The target was the DUF7770 domain-containing protein of Agaricus bisporus, possibly a single domain of it, with the sequence MPIDLSGFETSGYDSTFENSELGSFVVSTTPVLNSNPPIHHWRASALYKINEETRSTVLDACTGPGTEFPDNMIIKVTNKDFDMVPEATIQWVYDSFSDREPRVTLKQILELMVSYKMHAFRSDKNGHGCLTWVSGLLIVLERRGILPAGSYEEVKKVAEKAGLRGRVPGDCDDTRNADFIYPGIF

The starting binder, a 63-residue minibinder, had the sequence MSEERREKLREIFRFALANPAPFTVRDDDGEPVLIRRPGVLIIAGDDASYERLARAYDEARRR

The site comprised a target strand running from Thr89 to Tyr94, the loops on either side, and a helical face bearing Glu154, Val158 and Lys161. The binder's third strand paired with the target strand, and its Val40 and Ile42 rested against target Trp92. Its first helix covered target Met84 and Pro86, while its Arg10, Arg36 and Arg37 formed salt bridges with target Asp83, Asp95 and Glu154, respectively. All structures and effects on binding described here are computed estimates, and none was measured. Each design was made by replacing binder residues in the best design so far, termed the incumbent, and was compared with it.

Once Ile43→Trp was introduced, the design was predicted to bind more tightly. This third-strand residue kept its backbone hydrogen bond to target Gln91, but its side chain moved from target Ile90 to lie against Gln91. Elsewhere, binder Glu31 gained a salt bridge with target Lys161, and binder Leu17 left target Asp95. The broad indole may have covered the target strand better, and the design became the incumbent.

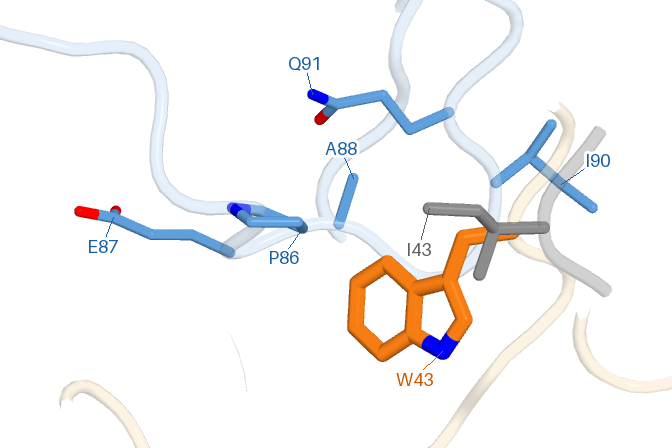
Ile43→Trp near target Ile90 and Gln91, with the old side chain in gray, the new one in orange and target residues in blue. Only one of the repeated predictions is pictured each time, with dashes for its possible hydrogen bonds; the text follows the consensus of the predictions, so the two can differ.

The Ala44→Ile variant's predicted affinity for the target increased. Alanine, also in the third strand, had only grazed target Thr89, Ile90 and Val158, whereas isoleucine settled against Val158, and binder Leu17 returned to target Asp95. A larger, branched hydrocarbon probably filled space between the target's strand and helix. The replacement was carried forward.

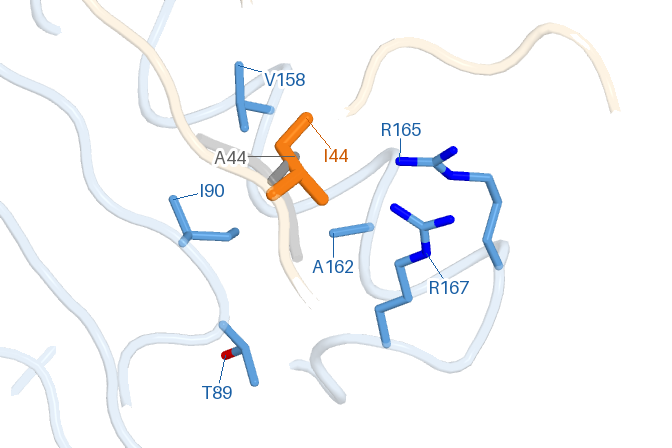
Ala44→Ile among target Thr89, Ile90 and Val158.

Against the target, the Met1→Trp variant was predicted to perform worse than the incumbent. The binder's terminal methionine had touched target Pro86, but tryptophan lay against Glu87, and binder Leu17 lost contact with target Met84 and Asp95. The bulky ring may have disturbed the seating of the first helix, and Met1 was retained.

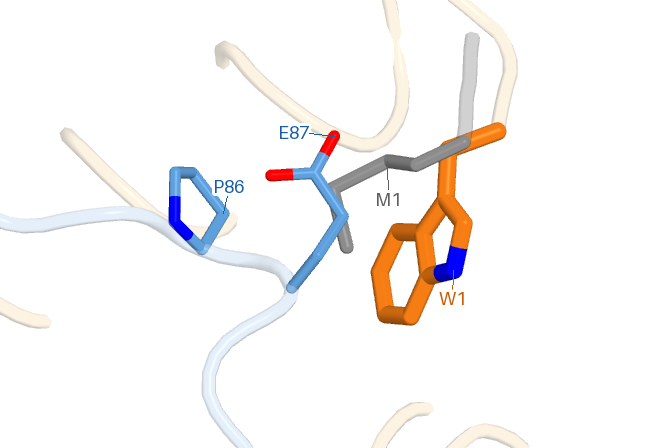
Met1→Trp beside target Pro86 and Glu87.

The Glu31→Asp form of the binder was expected to grip the target about as tightly as the incumbent. Glutamate in this loop had formed salt bridges with target Lys161 and Arg165, while the shorter aspartate made no lasting contact. The bridges seemed to contribute little, as is common for ion pairs exposed to water. The incumbent stood.

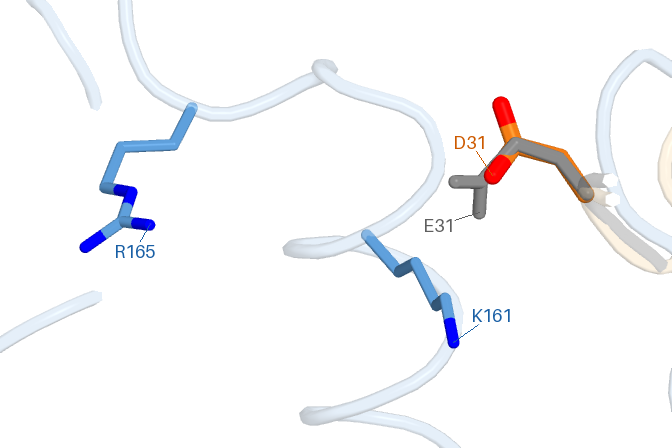
Glu31→Asp near target Lys161 and Arg165.

Glu31→Trp left modelled binding essentially unchanged. Tryptophan gave up the salt bridges and leaned on target Arg165, which also paired with binder Asp27, while binder Ile44 reached target Ala162. Aromatic rings can stack favorably on arginine, but the new contacts brought no net gain and the replacement was not kept.

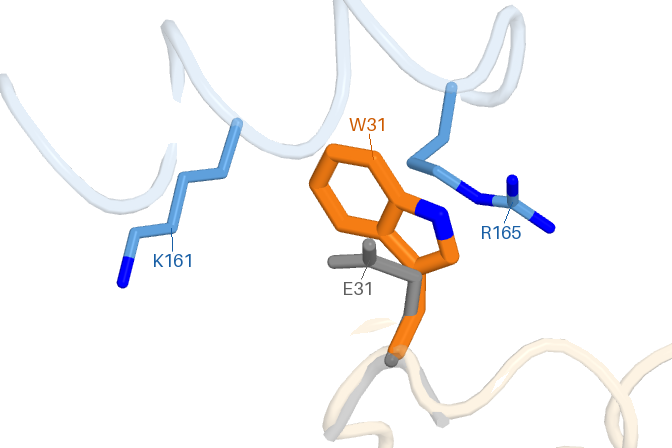
Glu31→Trp near target Lys161 and Arg165.

Introduced into the binder, Glu31→Tyr gave a predicted affinity that was roughly conserved. Tyrosine likewise traded the salt bridges for contact with target Arg165. With acidic and aromatic side chains faring alike, position 31 appeared permissive, and glutamate remained.

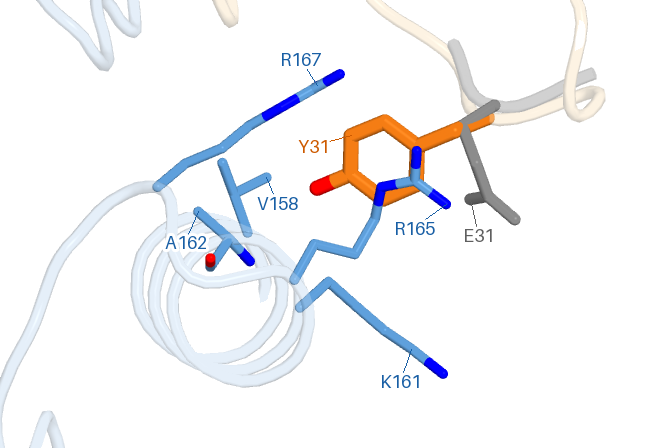
Glu31→Tyr with target Val158, Lys161, Ala162, Arg165 and Arg167.

Once Phe13→Trp + Glu31→Arg was introduced, the design became a weaker binder in the model. In the first helix, tryptophan preserved phenylalanine's contact with target Met84 and extended to Gln91 and Val93, but binder Arg10 left target Pro86, and binder Leu17 left target Met84 and Asp95. Arg31 formed no steady contact with the basic patch that glutamate had bridged. Crowding or charge repulsion could have been responsible, and neither replacement was adopted.

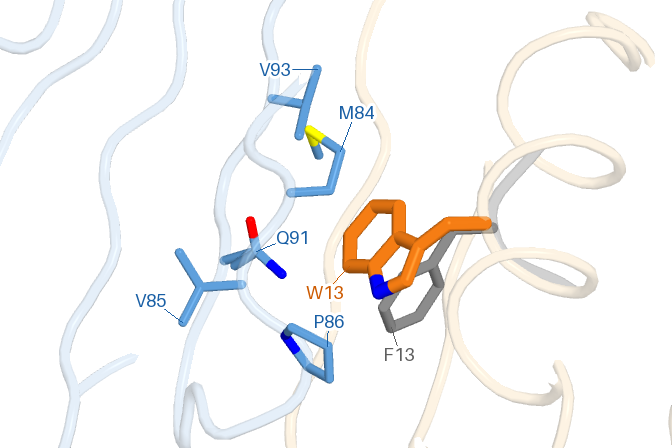
Phe13→Trp with target Met84, Gln91 and Val93.

The Phe13→Val + Val33→Glu variant's computed affinity decreased sharply, and the pair was discarded. Val13 still touched target Met84, while Glu33, in the second strand, lost valine's marginal contact with target Arg167. Binder Arg10 left target Pro86, and binder Trp43 lost a hydrogen bond that it made in the incumbent to the backbone of target Ala88. A cavity at position 13 or an ill-placed charge at 33 might explain the decline, but the two could not be separated.

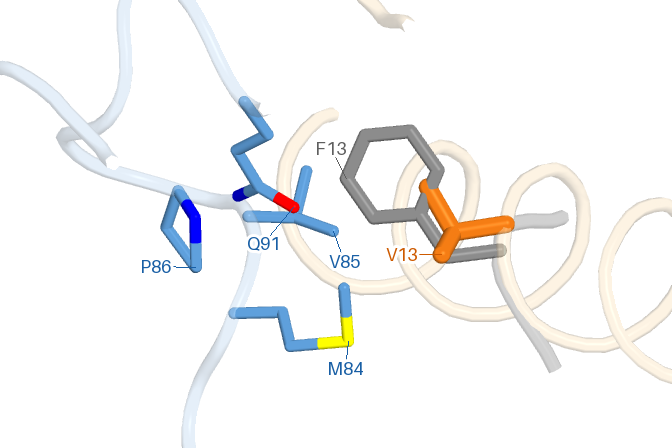
Phe13→Val with target Met84, Val85, Pro86 and Gln91.

Against the target, the Arg6→Glu variant was expected to fare worse than the incumbent. Both side chains touched target Pro86 from the first helix, but arginine had formed a salt bridge with target Glu87, and glutamate put a like charge beside it. Repulsion from this acidic loop was the likely cause, and Arg6 stayed.

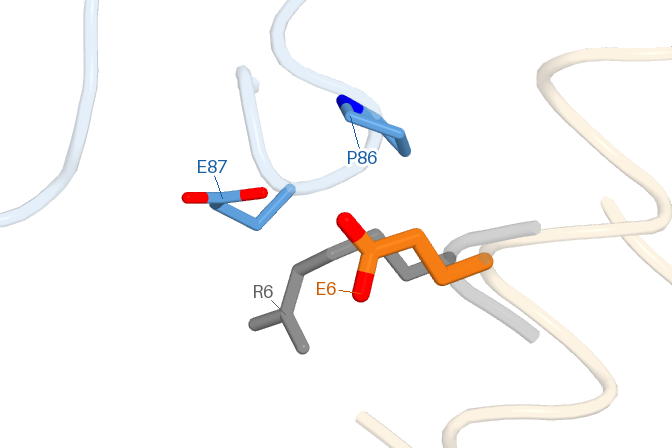
Arg6→Glu beside target Pro86 and Glu87.

The Phe13→His form was predicted to grip the target less tightly. Histidine touched target Val85 in place of Met84, binder Leu17 also left Met84, and binder Trp43 lost its bond to target Ala88. Tested alone, this smaller, more polar ring suggested that the patch favored phenylalanine's hydrophobic surface, consistent with both earlier designs altered here. Phe13 was kept.

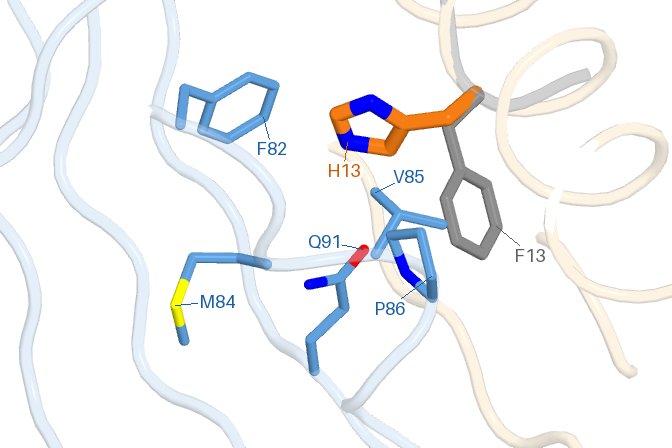
Phe13→His with target Phe82, Met84, Val85 and Gln91.

Trp43→Met strengthened predicted binding. Methionine kept the backbone hydrogen bond to target Gln91 but gave up tryptophan's side-chain contacts with Gln91 and Ala88. Binder Phe13 now reached target Gln91 and Val93, although binder Met1, Arg6 and Leu17 lost contacts with target Pro86, Glu87 and Asp95, respectively. A flexible, unbranched side chain may have let Phe13 settle onto the target strand. This design became the incumbent.

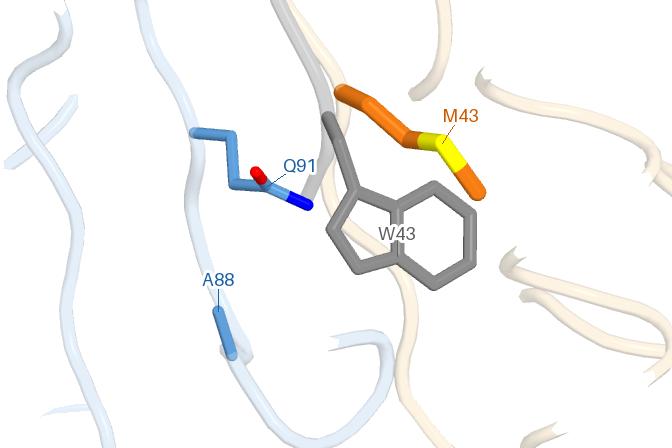
Trp43→Met near target Ala88 and Gln91.

Introduced into the binder, Arg36→Val gave a modelled affinity that was severely compromised. Arginine had reached from the second strand to form a salt bridge with target Asp95, and the short, neutral valine found no stable partner. New contacts from binder Arg10, Phe13 and Leu17 to target Asp83, Val85 and Asp95 did not compensate. This bridge appeared to be an anchor, and Arg36 was retained.

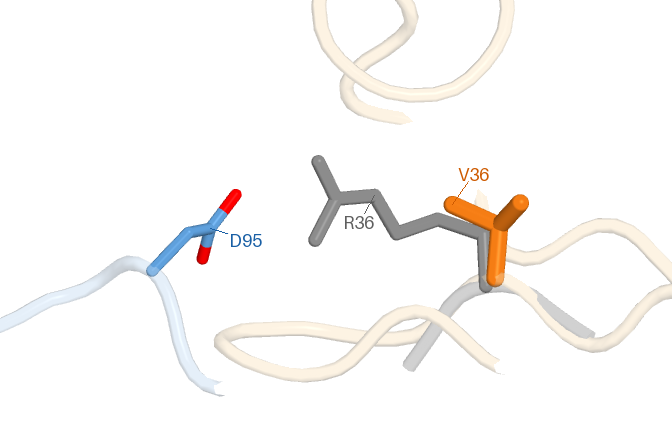
Arg36→Val near target Asp95.

Once Gly39→Ser was introduced, the design was predicted to be a much weaker binder. Serine preserved this loop's backbone hydrogen bond to target Asp95, and added contact with target Tyr94 and a hydrogen bond to Ser96. Such gains did not explain the outcome. The turn into the third strand may require a backbone conformation that only glycine adopts easily, and the incumbent was unchanged.

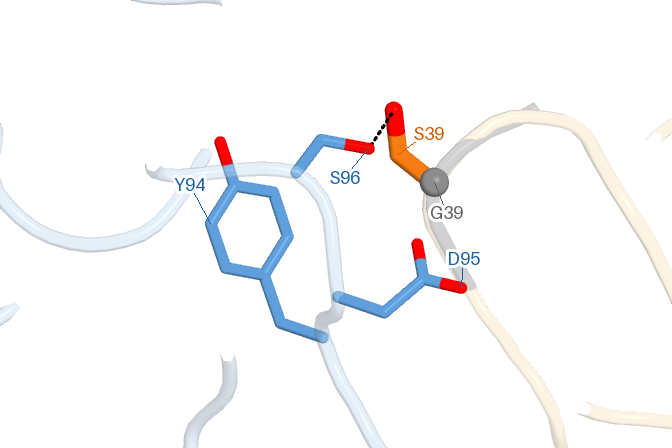
Gly39→Ser with target Tyr94, Asp95 and Ser96.

The Val40→Met + Leu41→Phe variant's predicted affinity decreased. Met40 kept valine's contact with target Trp92, reached Glu154 and made a backbone hydrogen bond to Asp95. Phe41 kept the backbone pairing with target Val93 and added side-chain contact with Val93 and Asp95. However, binder Arg10 left target Pro86, and binder Glu31 lost its bridge to target Lys161. The added bulk in the third strand may have shifted the binder, though neither replacement could be blamed individually. Both were dropped.

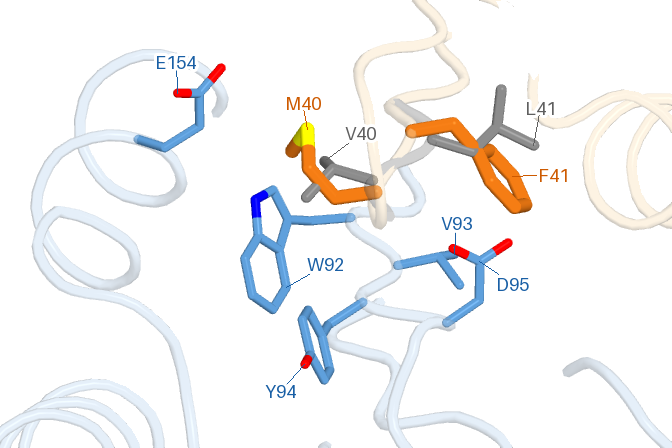
Val40→Met + Leu41→Phe with target Trp92, Val93, Asp95 and Glu154.

Against the target, the Glu31→Asp + Gly45→Leu variant was computed to perform worse than the incumbent, and it was set aside. Asp31 again lost touch with target Lys161 and Arg165. Leu45, just beyond the third strand, kept glycine's backbone hydrogen bond to target Thr89 without adding a side-chain contact. Because Glu31→Asp had been neutral in an earlier incumbent, leucine was the likelier cause, perhaps through backbone strain.

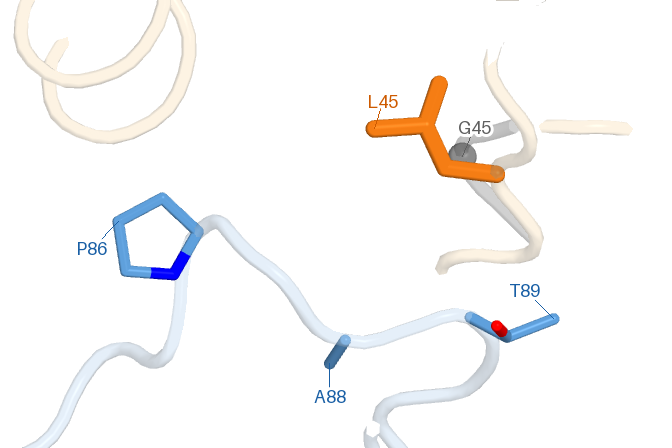
Gly45→Leu near target Pro86, Ala88 and Thr89.

The Asp27→Arg + Leu41→Gly form was expected to grip the target more tightly. Arg27, in a loop, lost aspartate's salt bridges with target Arg165 and Arg167 and made no steady contact of its own. Gly41 preserved the backbone bond to target Val93, while binder Leu17 gained contact with Val93 and binder Arg10 with target Met84. Removing the leucine side chain may have let the first helix approach more closely, but neither replacement was tested alone. Both entered the incumbent.

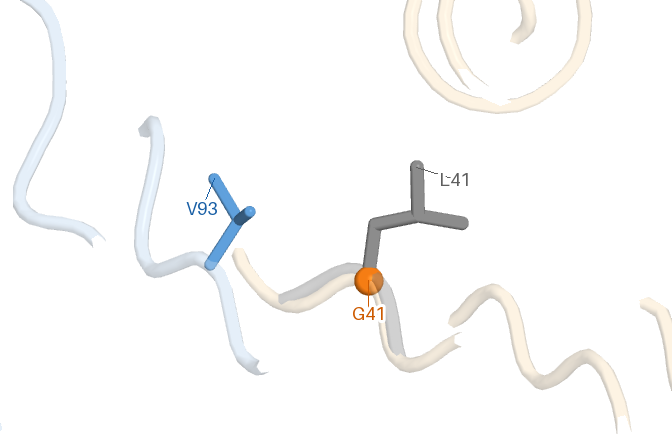
Leu41→Gly opposite target Val93.

Met43→Glu greatly weakened predicted binding. Methionine had paired with the backbone of target Gln91, whereas the glutamate variant could not be placed on the target with confidence, so its contacts were unknown. Isoleucine, tryptophan and methionine had all been accommodated here, suggesting that a partly buried negative charge was costly. Met43 was retained.

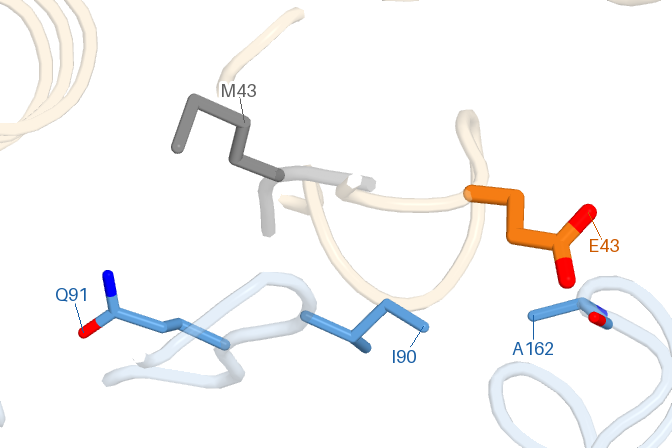
Met43→Glu, laid onto the earlier design's pose, near target Ile90, Gln91 and Ala162.

The best design overall therefore differed from the start by Asp27→Arg + Leu41→Gly + Ile43→Met + Ala44→Ile. It was predicted to bind far better than the starting design, with a confidently modelled interface, and its sequence was MSEERREKLREIFRFALANPAPFTVRRDDGEPVLIRRPGVGIMIGDDASYERLARAYDEARRR

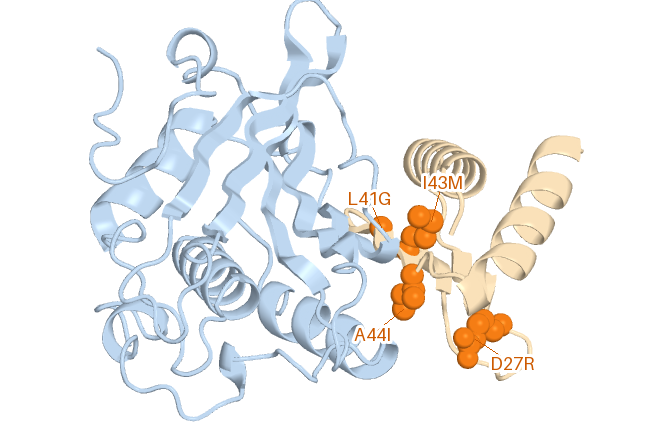
The final complex, with the target in pale blue, the binder in pale orange and side chains differing from the start as orange spheres.

Taken together, the predictions favored a binder whose backbone at positions 39, 41, 43 and 45 paired with target Asp95, Val93, Gln91 and Thr89. Hydrophobic side chains supported this pairing, with binder Val40 and Ile42 against target Trp92, and Ile44 beside target Ile90 or Val158. Position 43 did best with methionine, and position 41 with glycine, although the latter was tested only together with Arg27. On the first helix, Phe13 and Leu17 supplied hydrophobic cover for target Met84 and Val93. Positive charge was favored opposite the target's acidic residues, most clearly binder Arg36 at Asp95 and also Arg6 near Glu87. Binder Arg14 and Arg37 bridged target Asp83 and Glu154 in the final model but were never varied.

The predictions argued against negative charge at binder positions 6 and 43, loss of Arg36, a polar ring at 13, tryptophan at 1, and replacement of Gly39 or, less certainly, Gly45. Enlarging positions 40 and 41 together was also unfavorable. Salt bridges to target Lys161, Arg165 and Arg167 appeared dispensable, and additional contacts did not in themselves improve predicted binding.